# Reading the interface of a minibinder for a GreA/GreB factor

The target is a GreA/GreB family elongation factor from Cytophagales.

Target sequence: MEASASFVQINKKSKSNNYTIMKYNQIILEEMEFQFIQNLVKKFLASDETQNEAWIIKLTNELSNAIVKRENEMPVDVIKIGSKVDVETPYGRRNNIILVKPTEKNINENKISLLSPMGSALIGYAKGDEVDWDLPKGKSTIKILNVVN

Starting binder: MTKEELKELYRFSKNATKFQFEDFKFIFINLLQKAKEERGKLTEDEEKLLKAFAGGRKALKYALKKILREQ

Backbone model:
């Protein structure tokens, strides 16, 4: 089977059309998670280790336009902290990725940090969305195949 | 893994920021797991890369550079 061929083909596709699929037009966050994430990003941007990376700038802009809902009003198909997500990436499908706080990241348990290019790309998006993923070579696309809350 | 995949991984490992490198770990593990499933085993070079991964970004970058020079 051809894992190598799909890696090369995906790199060529990174130059394709400039569109994304976004079911709700904005990210949707629960009230307490919104406040938590805002504070987390504020602290991260204030650190001397920050380099103004594209993924953190994107998240900051998304937070400024976020739809904020009460927990009982959250759509069932929206990614939250703790969500289990299946995605299609340029490098293949990844199932059962768990989105977690930075202190809880664990590669062996499929737990990715919210403060990462991939984690920040997912938060607040819905099943079926296509999101921009910040790579050293430029933007790429992740397709959200499933969300379990 | 193909030579083009190794070159892309090398560029990624060299140019990635601290945070992009964490994503790289997911990509690398996924790619090697798929290769092993499809072929039944990893090559000697791929096993070296997996071990170098434990040694960190610098060790991984160095291992990738050496493997690419042999091709």

All structures and changes in binding described here are computed, and none is measured.

## The start of helix 2 and its neighbours

Binder D23 lies against target P117 and M118 and hydrogen-bonds to W133 and the M118 backbone. Binder E5 touches target S4, and binder A16 grazes target P136. How does a variant with E5I, A16M and D23V compare with the starting binder, the initial reference?

Result: It is predicted to bind far more weakly and cannot be placed reliably on the target. Valine cannot form aspartate's side-chain hydrogen bonds, a plausible cause, though the mutations are not separated.

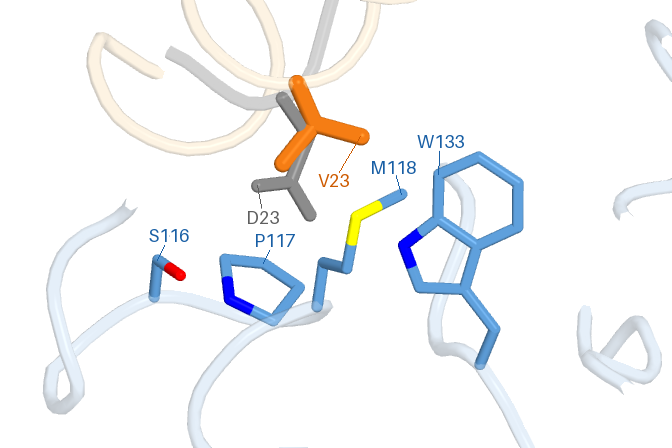
D23V laid onto the reference pose, with the old side chain gray, the new one orange, and target S116, P117, M118 and W133 blue. Here and below, any dashes link polar atoms that lie close in one sampled model; a bond that most other predictions lack is treated as absent in the text.

Binder F12 rests against target P136. What happens when F12L is combined with E5S, beside target S4, and D23L, beside target M118?

Result: This variant scores far below the reference, with an uncertain pose. Leucine also lacks hydrogen-bonding groups, so a greasy side chain may not suffice at position 23.

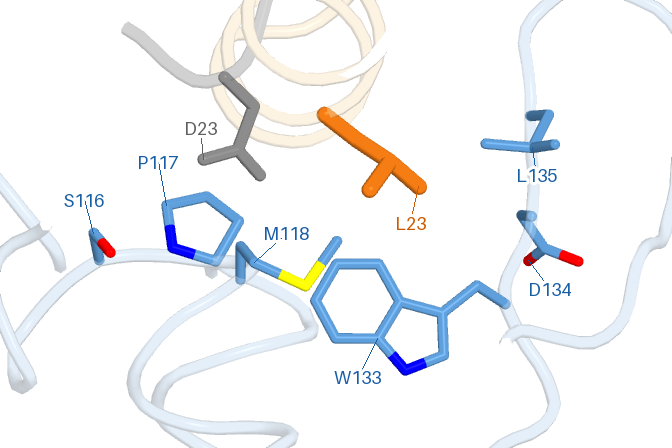
D23L beside target P117, M118, W133 and L135.

Binder E8 forms a salt bridge with target K137, while binder E5 and E38 touch target S4 and M1, respectively. What do E5D, E8I and E38I do?

Result: Predicted binding is about the same, and the reference stays. The pose shifts and none of the new residues holds a steady contact, suggesting that the original contacts contribute little.

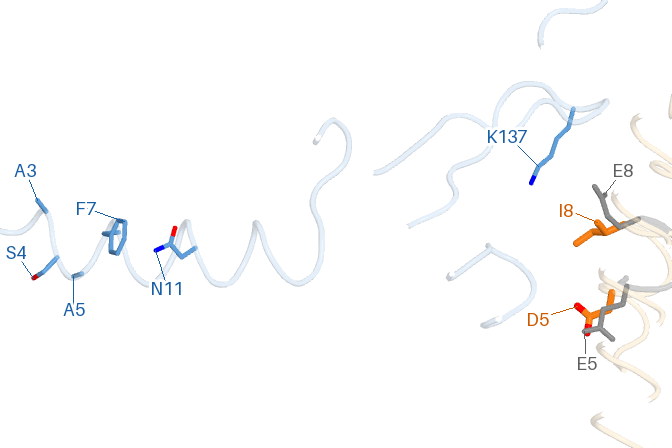
E8I and E5D with target S4, F7, N11 and K137.

Binder Q20 hydrogen-bonds to target D134 and touches P136. Binder K18 brushes target E49, and binder T2 has no lasting contact. How does a variant with T2M, K18H and Q20Y fare?

Result: It scores below the reference. Binder M2 and H18 have no steady partners, while Y20 meets target E53, W55, P117 and D134 without the hydrogen bond. Broader contact may not repay the loss of that bond.

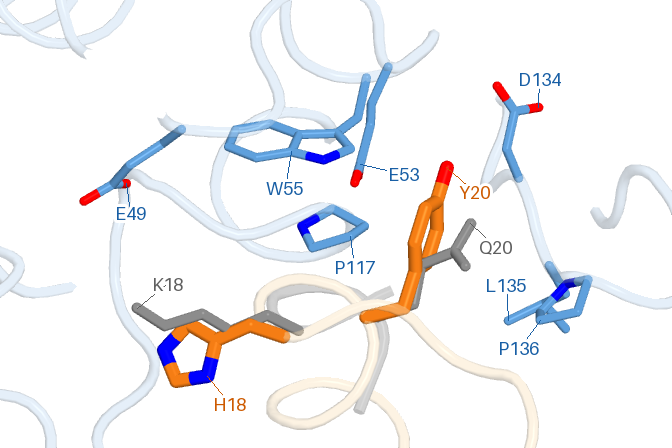
Q20Y and K18H with target E49, E53, W55, P117 and D134.

In the binder loop before helix 2, T17 hydrogen-bonds to target E53, and binder A16 just reaches target P136. What follows from A16I with T17Y?

Result: The variant is predicted to bind more weakly. Bulkier residues might crowd the loop or break the bond to target E53, but the pose is too uncertain to tell.

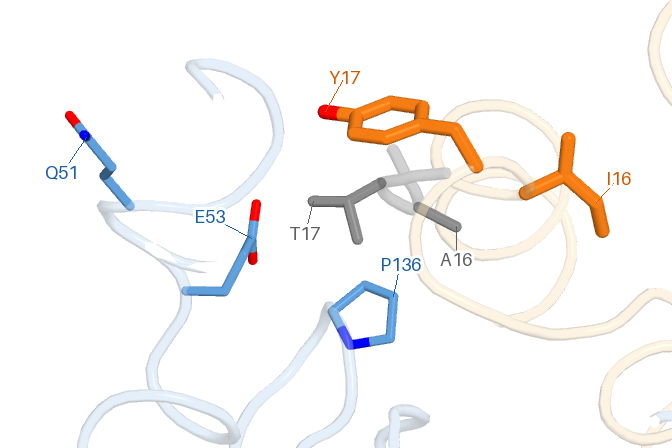
T17Y and A16I near target Q51, E53 and P136.

D23Q changes the binder residue bonded to target M118 and W133, and K18Y changes the one skimming target E49. Where does this pair score?

Result: Far below the reference, without a dependable pose. Glutamine is polar but longer and uncharged, so polarity alone may not satisfy position 23.

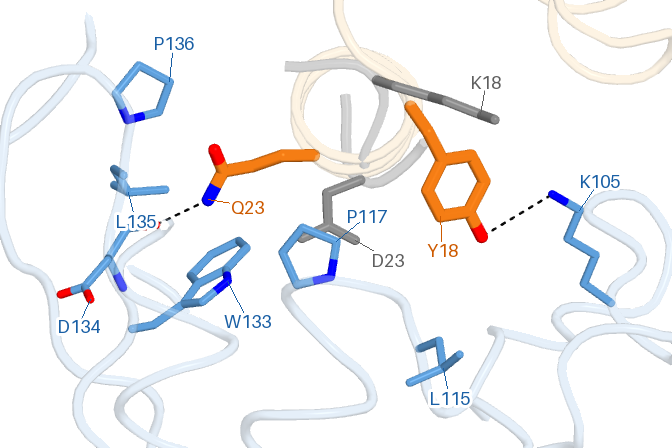
D23Q and K18Y with target K105, L115, P117 and W133.

Binder T17, D23 and E38 contact target E53, the M118 region and M1, respectively. How do T17K, D23V and E38M affect the design?

Result: Much weaker binding is predicted, and no clear placement emerges. Losing D23 is the common thread among the large drops so far, although T17K could contribute.

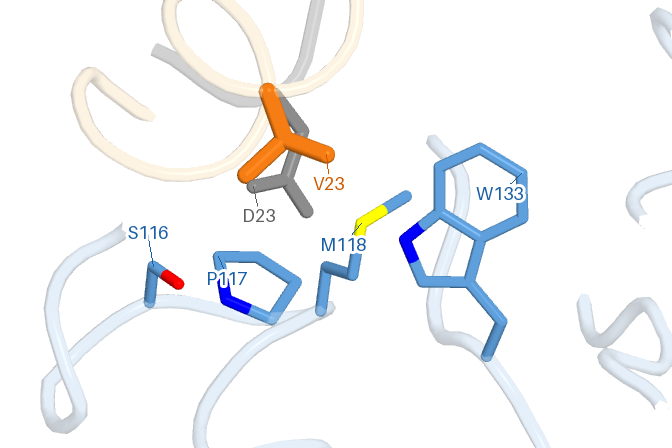
D23V superimposed on the reference pose beside target S116, P117, M118 and W133.

## The middle of helix 2 and the flanking helices

Binder F26 sits among target R94, I107, N110 and I112, and binder E8 pairs with target K137. What is the effect of F26L with E8W?

Result: The variant scores about level with the reference and is not carried forward. Binder L26 keeps only target I107, while binder W8 and I27 gain target Y91 and R94, respectively. Either leucine is adequate or the new contacts compensate.

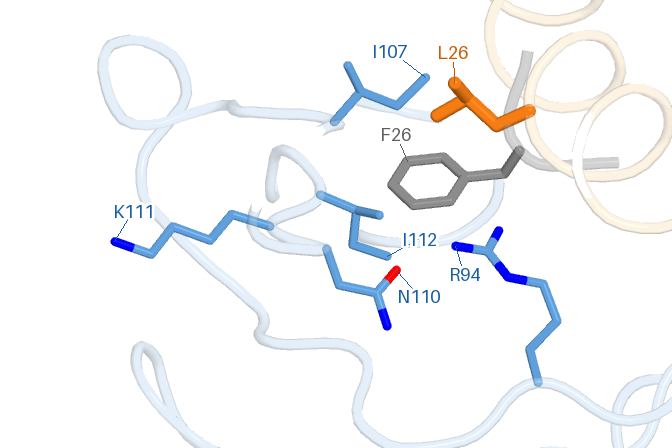
F26L among target R94, I107, N110 and I112.

Suppose F26Y adds a hydroxyl to the ring beside target R94, while D23A trims the side chain bonded to target M118 and W133. What is the prediction?

Result: This pair is expected to bind far more weakly, and its position on the target is unresolved. Alanine's missing hydrogen bonds could explain that, but the tyrosine may also matter.

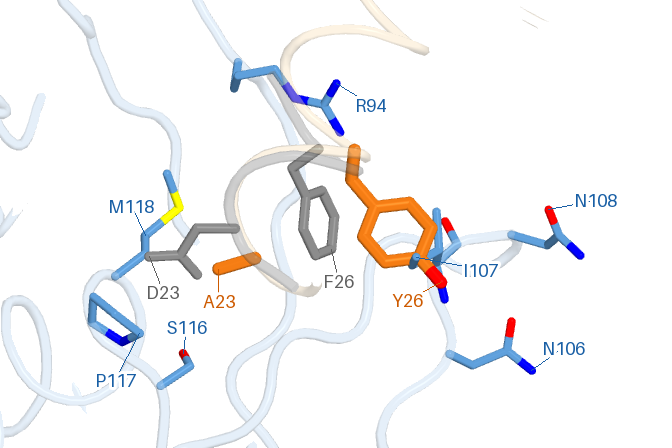
F26Y and D23A laid onto the reference pose near target R94, I107, P117 and M118.

Binder R11 has no consistent target partner, and binder I29 only grazes target I107. How do R11E and I29Q compare with the reference?

Result: The variant is predicted to bind more tightly and becomes the reference. Binder I27 gains contact with target R94, but the mutated positions touch nothing new, so their contacts do not explain the improvement.

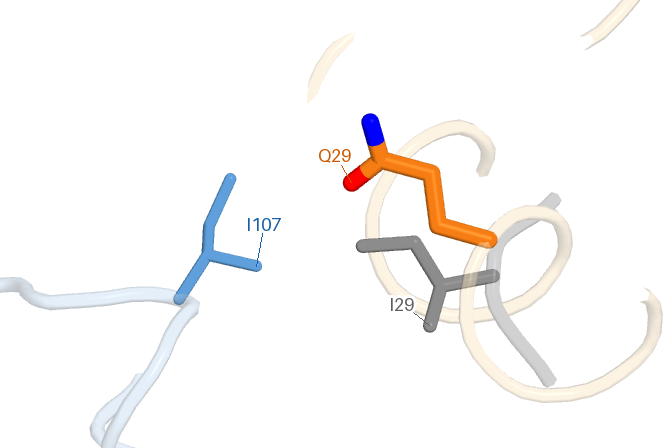
I29Q beside target I107.

Binder Q20 now hydrogen-bonds to target D134 and touches L135 and P136. Binder Q29 brushes target I107, and A54, in binder helix 3, has no steady contact. What do Q20M, Q29F and A54S bring?

Result: They score above the reference, and all are carried forward. Binder M20 lies against target P117 and P136, binder F29 meets target I107, and binder S54 remains unengaged. The pose shifts, giving binder E8 a hydrogen bond to target Y91 while some other contacts disappear. Nonpolar packing may help, but no mutation can be credited alone.

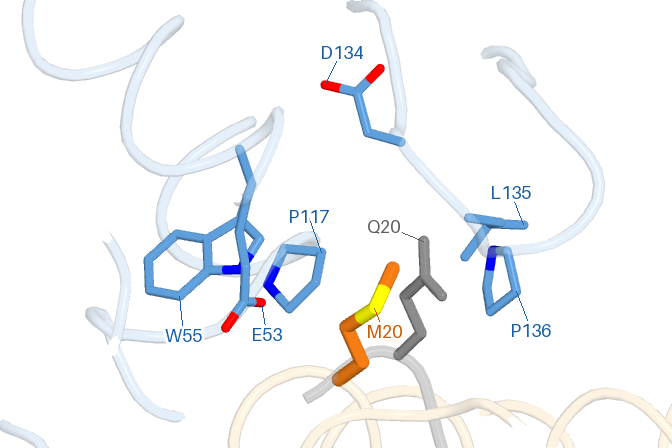
Q20M near target W55, P117, D134 and P136.

## Along the binding face of helix 2

In this reference, binder F19 touches target F44, T50 and W55, while binder F26 touches target R94, I97, M118 and W133. What happens with F19M and F26Y?

Result: The variant falls far below the reference. Binder M19 retains target F44 and W55, while binder Y26 leaves target I97 and hydrogen-bonds to target T89 and the G92 backbone. Binder I27 and N30 lose contacts, suggesting that accommodating the hydroxyl disturbs its neighbours, though F19M may share the cost.

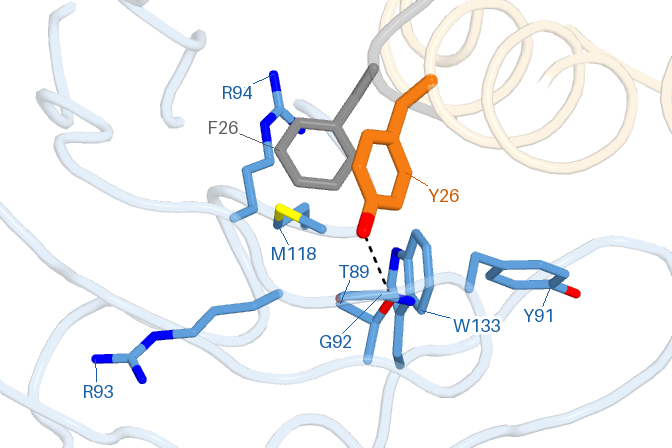
F26Y with target T89, Y91, G92 and R94.

Binder D23 now hydrogen-bonds to target S116 as well as W133 and the M118 backbone. Binder T17 bonds to target E53, and binder F26 sits by target I97. How do T17I, D23N and F26M fare together?

Result: Predicted binding is far weaker, with no trustworthy pose. Asparagine nearly matches aspartate's shape, which hints that the charged carboxylate matters, although the other mutations cloud the comparison.

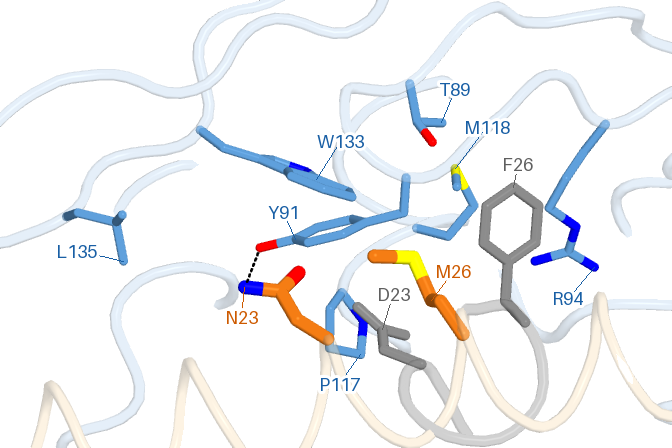
F26M and D23N with target Y91, R94, P117, M118 and W133.

Binder M20 contacts target P117 and P136, binder F29 contacts target I107, and binder D23 holds its bonds around target M118. What about M20V, D23I and F29N?

Result: This variant scores far below the reference and has no well-defined pose. Isoleucine, like every other replacement for D23, removes the carboxylate, which is again the likeliest cause.

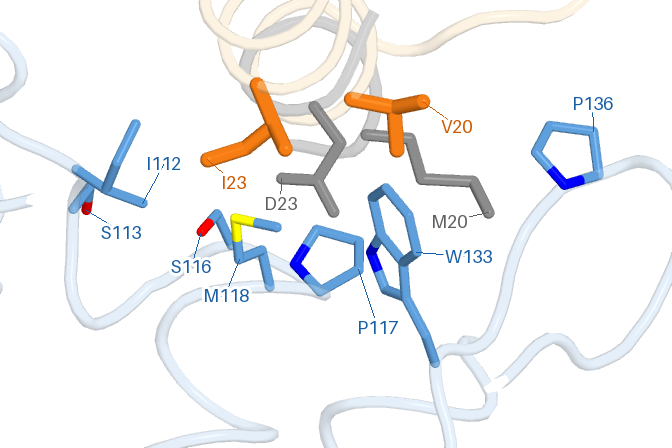
D23I and M20V superimposed on the reference pose near target S116, P117, M118, W133 and P136.

Binder A16 currently lacks a steady contact. What if A16M joins M20Q and F29Q, which return glutamine to the positions facing target P136 and I107?

Result: Tighter binding is predicted, making this the new reference. Binder Q20 hydrogen-bonds to both the side chain and backbone of target D134, while binder M16 and Q29 only skim target P136 and I107. Binder F19 and F24 regain target P117 and Y91, respectively. The D134 bonds may help, but an earlier variant improved while removing these glutamines, so context or A16M probably matters too.

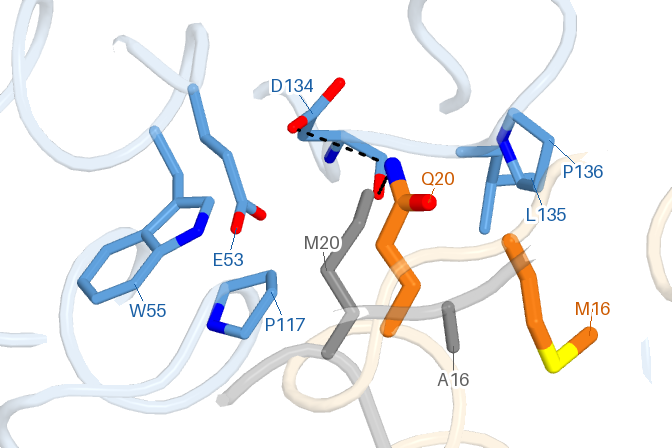
M20Q and A16M with target E53, P117, D134 and P136.

Binder F26 now nestles among target R94, I97, I107, N110, I112 and M118, and binder T17 still bonds to target E53. How does F26W with T17K compare?

Result: The pair is predicted to bind much more weakly. In a shifted pose, binder W26 lies against target T89, Y91, R94 and W133, binder K17 hardly reaches target E49 and E53, and binder Q20 loses a hydrogen bond to target D134. The larger ring may not fit phenylalanine's site, and the lost E53 bond may add to the cost.

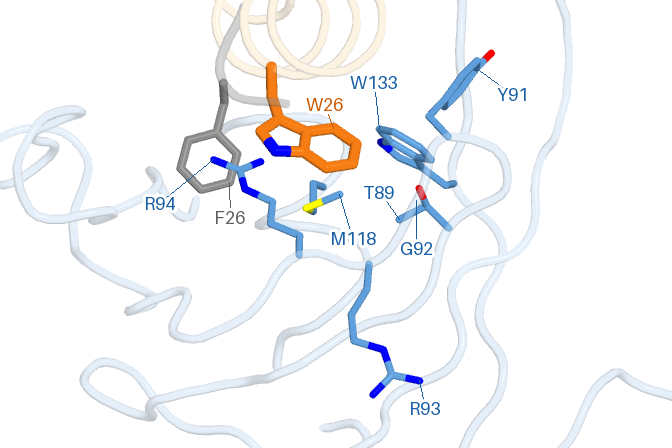
F26W beside target T89, Y91, R94 and W133.

Binder F19 touches target F44, E49, W55 and P117, while binder Q20 bonds to target D134. What do F19K and Q20H do?

Result: Predicted binding is essentially unchanged, so the reference stands. Binder K19 lies along target F44, W55 and P117 and hydrogen-bonds to the L115 backbone, while binder H20 keeps a bond to target D134. Lysine's hydrocarbon stem and histidine's polar ring appear to fill the old roles.

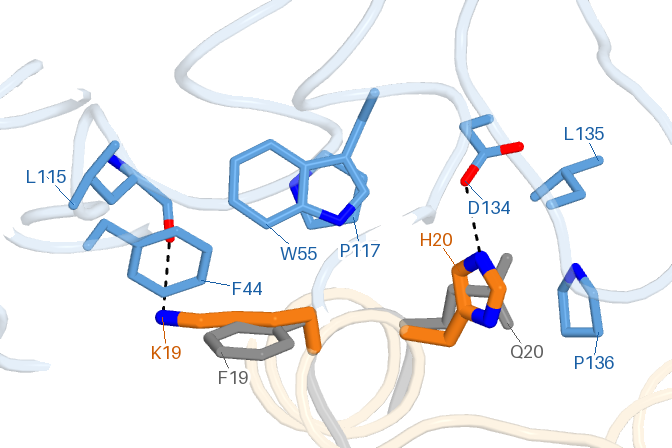
F19K and Q20H with target F44, W55, L115, P117 and D134.

## What this target wants from a binder

The best design carries R11E, A16M, I29Q and A54S and is predicted to bind far more tightly than the start. None of these residues makes more than a glancing contact, so any benefit is probably indirect.

Final binder: MTKEELKELYEFSKNMTKFQFEDFKFIFQNLLQKAKEERGKLTEDEEKLLKAFSGGRKALKYALKKILREQ

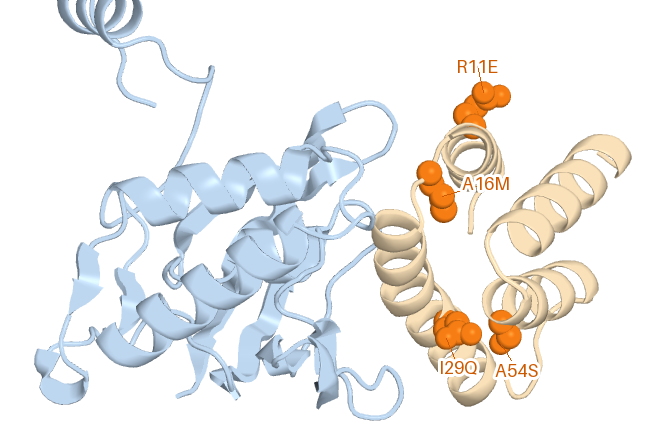
The final complex, with the target pale blue, the binder pale orange, and side chains that differ from the start as orange spheres.

Above all, the predictions favor aspartate at binder position 23, accepting hydrogen bonds from target W133 and the M118 backbone. Every variant lacking it scores far lower, although each also carries other mutations.

At binder position 26 they favor phenylalanine, against target R94, I97 and I112. Leucine is tolerated in one combination, whereas tyrosine and tryptophan look best avoided. Position 19 appears to need a ring or long hydrocarbon stretch beside target F44 and W55. Position 20 suits glutamine or histidine bonded to target D134, or methionine against target P117 and P136, while the tyrosine variant scores lower.

The predictions also favor keeping binder T17 paired with target E53, though it is never changed alone. The glutamates at binder positions 5, 8 and 38 appear freer to vary.